# Side-chain swaps in a minibinder against the UPF0301 protein DIC52_19890

## The starting design

The starting design is a largely helical, 83-residue minibinder that rests three helices and a loop against the bacterial UPF0301 protein DIC52_19890. All complexes described here are models, and every binding outcome is predicted from them rather than measured.

Target sequence: MPAPLEPGTFLIASLGLEDPTFARTVVLILQHVPDEKTLGVIINRPLGDRAKLYPSKELDSITEGMEFDESVTRSELFYQGGPVEPGSLIFLHGVDHLKGEATPIVPGLFAGGDLDALRAFSAESEDEGPFVRFYLGYSQWEPGQLESEIALGAWILAPGETELVFSNDPDGVWQQSLQALGGKYAPMSFIPEDPSLN

Starting binder: SDEEDELFERLGIIRFNTRRFTIEWIRSLLEEVPDLLTEEDRRQLEAALRRLEAADEDDEEVIREARELIARVANRIREEEAR

Predicted starting complex, target first:
């Protein structure tokens, strides 16, 4: 049985999905209610050099007061969540004790909460990797639109996995999500990403 | 809408969608990355800046239109990088 269409589900772009916005992406669904818009974030597109398209003061303010290992860069924290509302920020984190103000998405993964509480957590944490990811913009589907895309074979549904959301290998996330499903999906993960094919 | 605001609050979505921030964003694009902008991008961004400067703080339509322009410019830059 395929994974249900609900918050916490991954949408894995099938090879036939040629839209450059979504090709080879994995989308985490954050909100899905029947007859309403669906909202998600692309988890495997780091902001990278596109950070220069944002006022640097605003990006700096988001992480101000947070303590990370000195090797952590802005591109490791900031991702492009989708084409809608690029001035909107969603953050996902693994800090369980914030749950009173954060929304659980999948086991060990939460959306939102008090950003100052995350700042305090960073000062106390002994974890060496990032415990938070920031998504600029989001992905959105009109009512019925996502269901139609699934019926046409554009998306493969899988249970969301916190380890993939916090992967330090975003280029491998699409392949790894297919490998985790196994079966007929594992061979698909070996088809090359070669830009000449897209 | 009240339903959208509740969703955004539930998910903790932080919006940088004020008139002031949108003006600052357009100015940053024009000043910091001019070589990534086409002449058409520049013309449209400058026109949006004038409309924002003339608008009230709560003119949601003008602000939304400017944010949509920023998104379109970003998408065009992405497409050119892919070629």

In binder helix 1, Leu7, Phe8 and Leu11 meet target Gln31, Tyr138 and Leu30, respectively. In the following loop, Ile14 and Phe16 form backbone hydrogen bonds with target Leu89 and Gly87. Helix 2 lies along the target's Leu53 to Glu58 segment, and helix 4 reaches its Arg50, Leu53, Glu85 and Pro86.

Each mutant is made from, and compared with, the baseline, meaning the best design so far. Swaps always refer to the binder.

## G12F+E24R+W25V

G12F+E24R+W25V is strongly disfavored by the calculation. The mutant cannot be placed reliably on the target, so its contacts are unknown. Valine is probably too small to span target Tyr54, Pro55, Pro86 and Gly87 as Trp25 does, and its side chain cannot donate a hydrogen bond. The other swaps may also contribute.

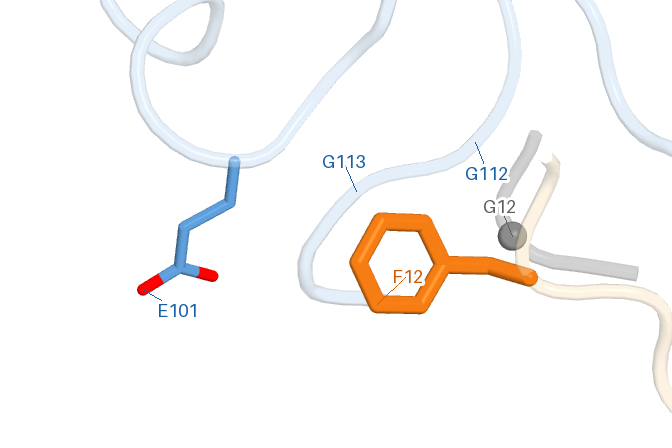
G12F is shown with the old residue in gray, the new side chain in orange, and target Glu101, Gly112 and Gly113 in blue. Dashes in these pictures mark polar contacts in a single prediction; the text follows the consensus of the predictions, so the two can differ.

## F8Y+R78I

With F8Y+R78I the modelled interface improves, and this mutant becomes the baseline. Tyr8 keeps the packing against target Tyr138 and adds a hydrogen bond to it. Replacing Arg78 removes a positive charge near target Arg45, while the isoleucine retains contact with target Arg50 and adds Leu53 and Gln80. Both swaps plausibly help, although their effects are not separated.

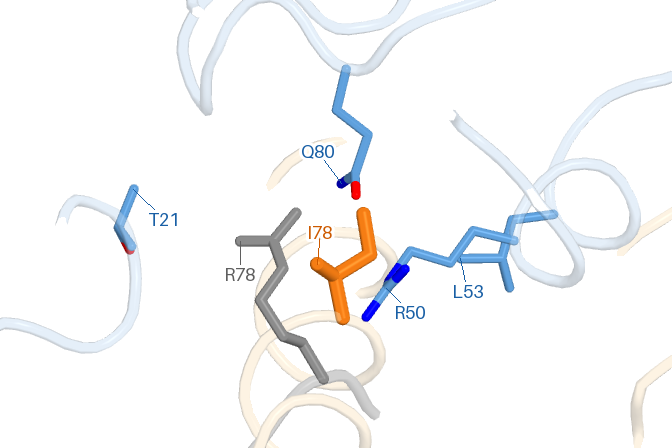
R78I is shown with target Thr21, Arg50, Leu53 and Gln80.

## F16L+I78M

F16L+I78M is predicted to be damaging and is not kept. Leu16 preserves the backbone bond to target Gly87 but no longer reaches Glu58. Met78 keeps the isoleucine's partners and adds a backbone hydrogen bond to target Arg50, while binder Leu11 loses target Leu39. Reduced packing or methionine's flexibility may outweigh the added bond.

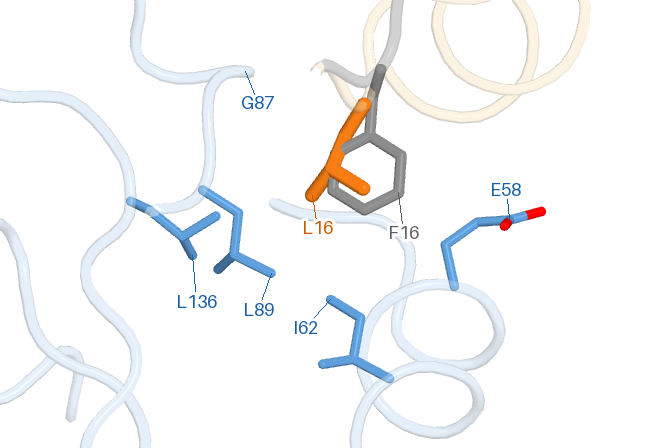
F16L appears beside target Glu58, Ile62, Gly87 and Leu89.

## S28H

The single swap S28H is favored by the calculation and joins the baseline. Ser28 only grazes target Tyr54 and Pro55. Histidine lies against both, as well as Leu53, and hydrogen-bonds to the target backbone at Lys52 and Tyr54. Binder Leu36 also gains contact with target Lys52. A polar ring appears to suit this segment, which offers both nonpolar surface and accessible backbone groups.

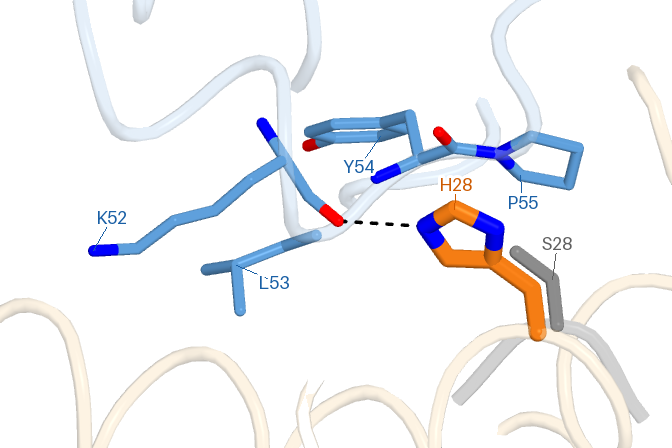
S28H is drawn with target Lys52, Leu53, Tyr54 and Pro55.

## G12L+I14V

The modelled interface deteriorates with G12L+I14V, so the baseline stands. Leu12 gains packing against target Ile90 and Tyr138, but binder Tyr8 loses its hydrogen bond and packing with Tyr138, turning to target Leu39 and Gln140. The shorter Val14 also gives up target Phe91. Either displacement of Tyr8 or poorer filling at position 14 could explain the result.

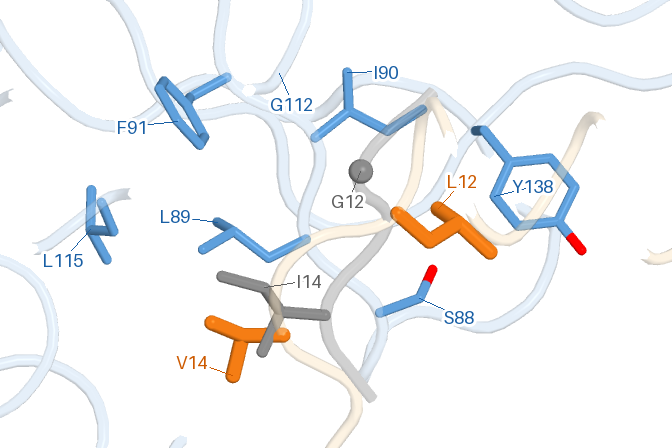
G12L and I14V are shown with target Leu89, Ile90, Phe91 and Tyr138.

## E3N+G12Y+R83Y

E3N+G12Y+R83Y leaves the prediction about the same and is not adopted. Tyr12 hydrogen-bonds to the backbone of target Glu101 and rests against that residue, Ala102, Gly112 and Gly113. Asn3 has no stable partner, and Tyr83 only brushes target Pro20. Position 12 can evidently accommodate a ring, but the contacts do not explain why there is no net gain.

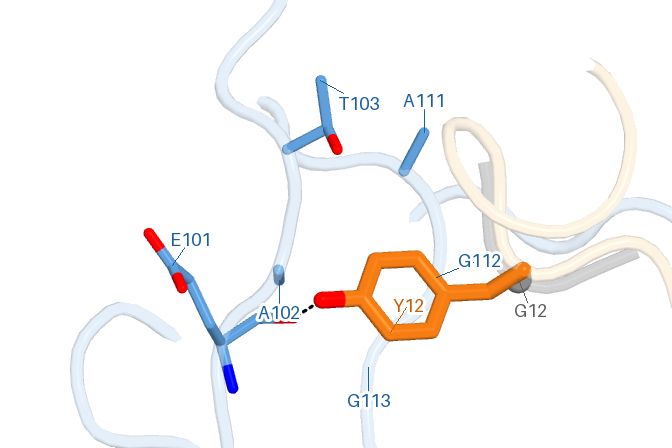
G12Y appears with target Glu101, Ala102, Gly112 and Gly113.

## L7M+A74V+A82L

L7M+A74V+A82L is predicted to be advantageous, and all three swaps are carried forward. Met7 keeps the leucine's partners, target Gln31 and Leu39, and Val74 makes only marginal contact. Leu82 reaches target Pro20 and Arg45, whereas alanine had no lasting contact. This extra packing is a plausible source of the gain, though it is not tested alone. Binder Glu81 meanwhile loses a salt bridge to target Lys52.

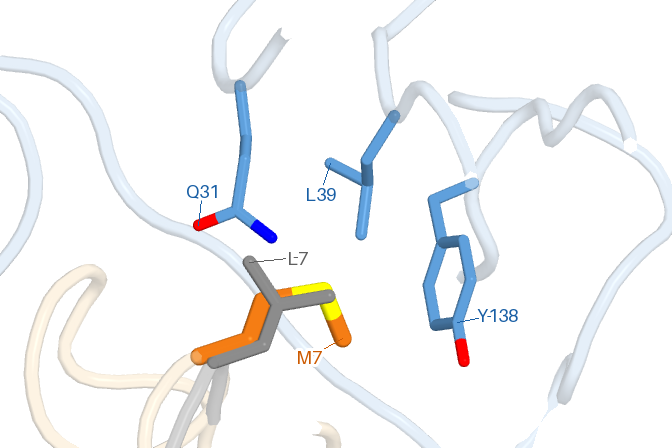
L7M is shown with target Gln31, Leu39 and Tyr138.

## N75V

N75V is neutral in the calculation, leaving the baseline unchanged. Asn75 packs against target Pro83 and hydrogen-bonds to its backbone. Valine gives up that bond but touches both Pro83 and Pro86 of the target, and Pro86 loses binder Trp25 while gaining Val74. These gains and losses seem to cancel.

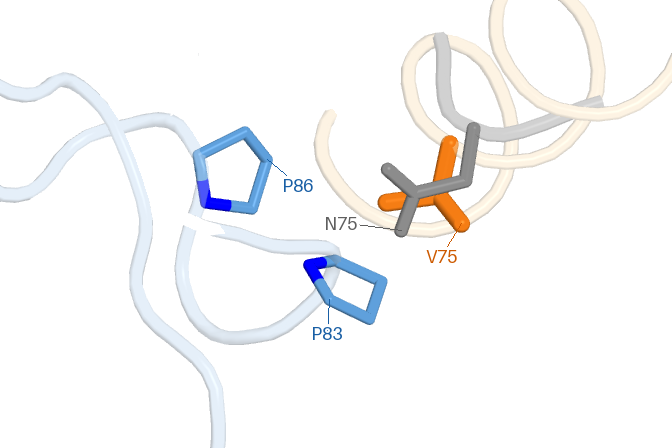
N75V is drawn beside target Pro83 and Pro86.

## E3N+E79M

E3N+E79M is predicted to be tolerated, without a gain, and is not kept. Met79 removes a negative charge near target Asp19 and extends the packing from target Pro20 to Thr21. Position 3 scarcely reaches target Glu36 with either side chain. The repulsion at position 79 may be too weak for its removal to matter.

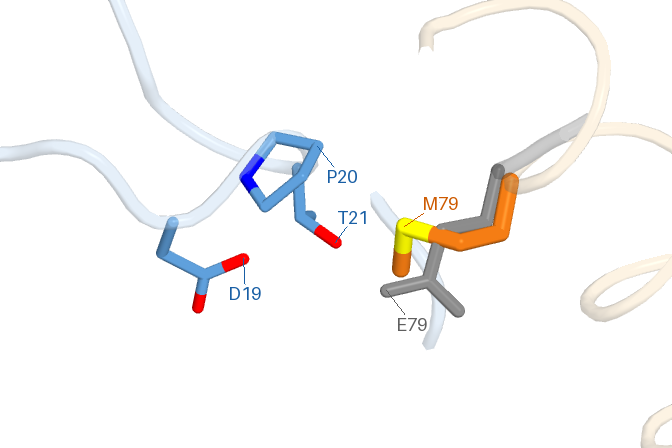
E79M is shown with target Asp19, Pro20 and Thr21.

## L29E+R67V+E81L

The calculation disfavors L29E+R67V+E81L, and the baseline is retained. Glu29 largely loses the leucine's contact with target Leu53, as might be expected of a carboxylate facing a nonpolar side chain. The swaps at 67 and 81 remove salt bridges to target Glu85 and Arg50, respectively. This mutant alone cannot show which loss matters most.

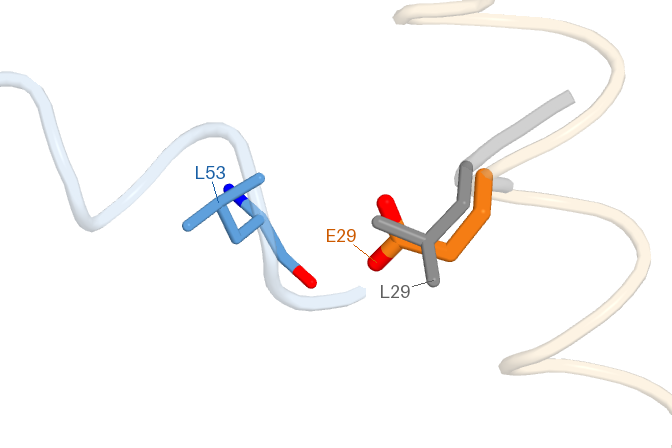
L29E appears next to target Leu53.

## E3P

E3P makes essentially no difference to the prediction and is not adopted. Glutamate and proline both only skim target Glu36. Proline often disrupts helices, but it is usually accommodated in the first turn, which may explain the tolerance here.

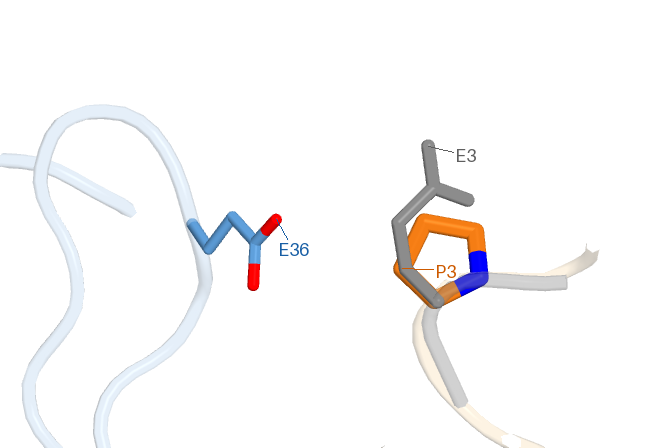
E3P is drawn with target Glu36.

## W25T+A71L

With W25T+A71L the modelled interface deteriorates sharply, and the mutant is discarded. Thr25 loses the tryptophan's hydrogen bond to the target Leu53 backbone and its packing across Tyr54, Pro55, Pro86 and Gly87. Leu71, despite its size, loses the alanine's contact with target Pro86. Both mutants that shrink Trp25 fare very poorly, suggesting that the indole is an anchor, although neither isolates it.

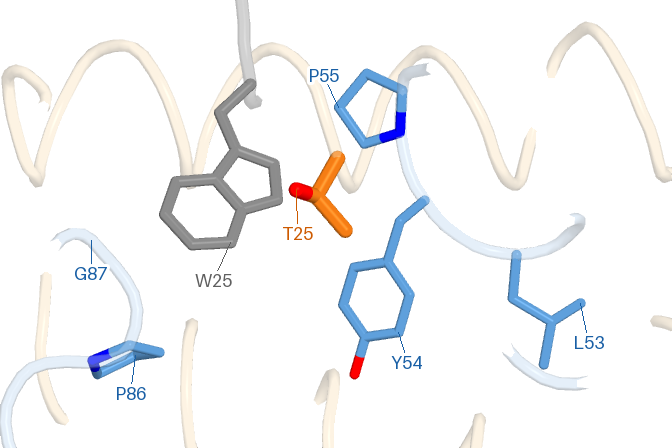
W25T is shown with target Leu53, Tyr54, Pro55, Pro86 and Gly87.

## H28Y+I78Y

H28Y+I78Y is disfavored by the calculation and is not kept. Both tyrosines retain their predecessors' contacts, and Tyr28 adds packing against target Lys52, so local contacts do not explain the decline. Elsewhere, binder Phe16, Phe21 and Glu79 lose packing against target Glu58, Pro55 and Pro20, respectively, while Phe16 and Glu79 find other partners. The larger rings may shift how the binder sits.

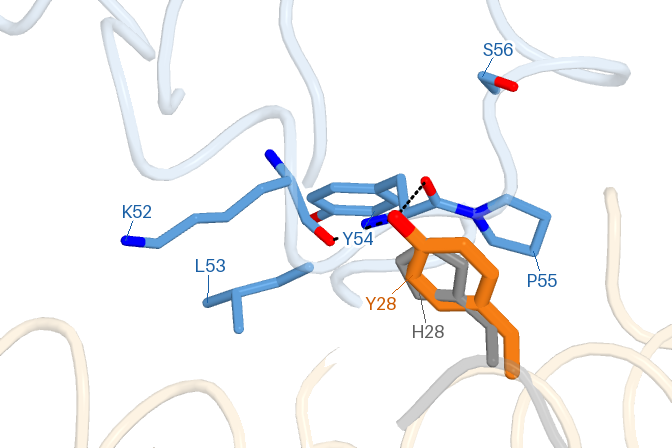
H28Y appears with the target segment from Lys52 to Ser56.

## F21Y+A71S

The modelled interface holds steady with F21Y+A71S, and the baseline stays. Tyr21 meets target Pro55 and Glu58 as phenylalanine does, and Ser71 keeps the alanine's contact with target Pro86. Each added hydroxyl seems to fit without finding a hydrogen-bond partner on the target.

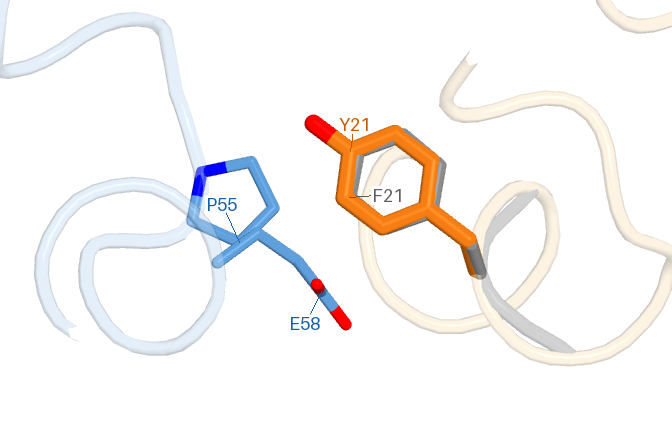
F21Y is shown beside target Pro55 and Glu58.

## E81L

On its own, E81L is predicted to be tolerated but no better, and it is not adopted. The salt bridge to target Arg50 gives way to a glancing contact, so that ion pair appears dispensable. The damage from L29E+R67V+E81L therefore more likely involves position 29, position 67 or both.

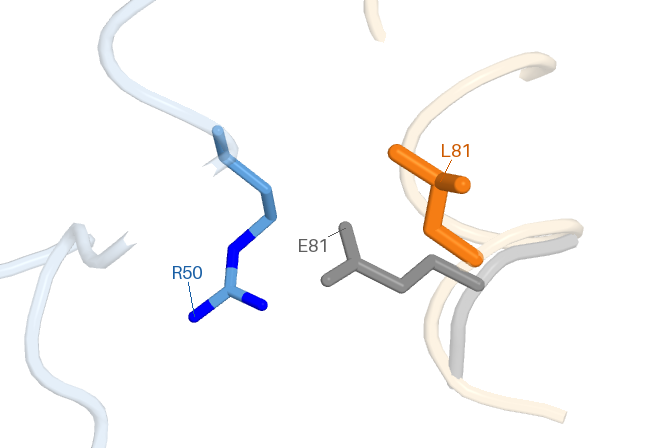
E81L is drawn with target Arg50.

## L69V+E81D

L69V+E81D is neither favored nor disfavored, so the baseline remains. The shorter Asp81 still forms the salt bridge with target Arg50, and position 69 has no persistent target contact before or after. Both conservative swaps seem to leave the interface chemistry largely intact.

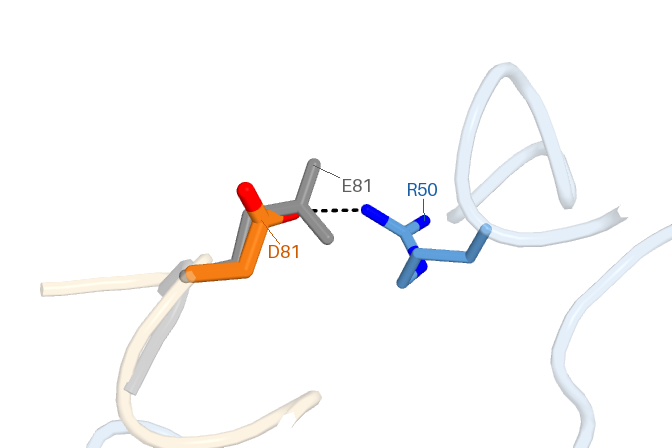
E81D appears beside target Arg50.

## I13V+F16L+E24K

I13V+F16L+E24K comes out about level with the baseline and is not carried forward. Val13 still meets target Ile90. Leu16 keeps its backbone bond but exchanges packing against target Glu58, Ile62 and Gly87 for Leu89, which loses its packing with binder Ile14. Lys24 turns a like-charge pairing with target Glu58 into a salt bridge. That gain may offset reduced loop packing, or each swap may simply matter little.

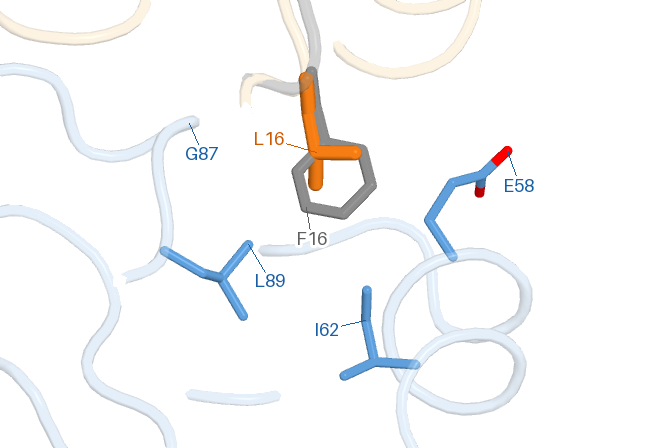
F16L is shown with target Glu58, Ile62, Gly87 and Leu89.

## The final design

The best design carries L7M+F8Y+S28H+A74V+R78I+A82L. The calculation strongly favors it over the starting design and predicts its interface with confidence.

Final binder: SDEEDEMYERLGIIRFNTRRFTIEWIRHLLEEVPDLLTEEDRRQLEAALRRLEAADEDDEEVIREARELIARVVNRIIEEELR

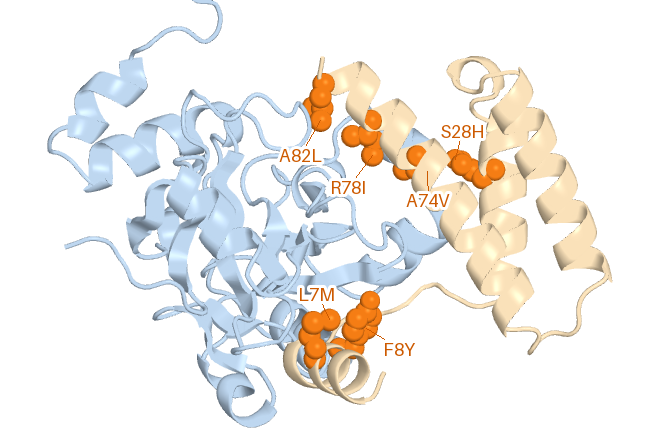
The final complex is shown with the target in pale blue, the binder in pale orange and the side chains that differ from the start as orange spheres.

## What this target wants from a binder

The predictions favor close coverage of the target's Lys52 to Pro55 segment. Binder Trp25 links it to target Pro86 and Gly87, and His28, from the only swap favored in isolation, supplies both packing and hydrogen bonds to its backbone. Aliphatic binder residues Leu29 and Ile78 cover target Leu53.

The favored designs also keep the backbone bonds of binder Ile14 and Phe16, with hydrophobic side chains long enough to reach target Phe91 and Ile62. They include a hydrogen-bonding aromatic at binder position 8, a small residue at 71 and an arginine at 67 facing target Glu85. The best adds a leucine at 82. Support for these choices comes from combined swaps.

The predictions argue most strongly against mutants that shrink binder Trp25. More tentatively, they disfavor combinations that put a charge at 29 while removing Arg67, place methionine or tyrosine at 78, or pair leucine at 12 with a shorter residue at 14. The swaps tried at binder positions 3, 75, 79 and 81 offer little predicted gain, so an added contact or a relieved charge does not by itself make a better design.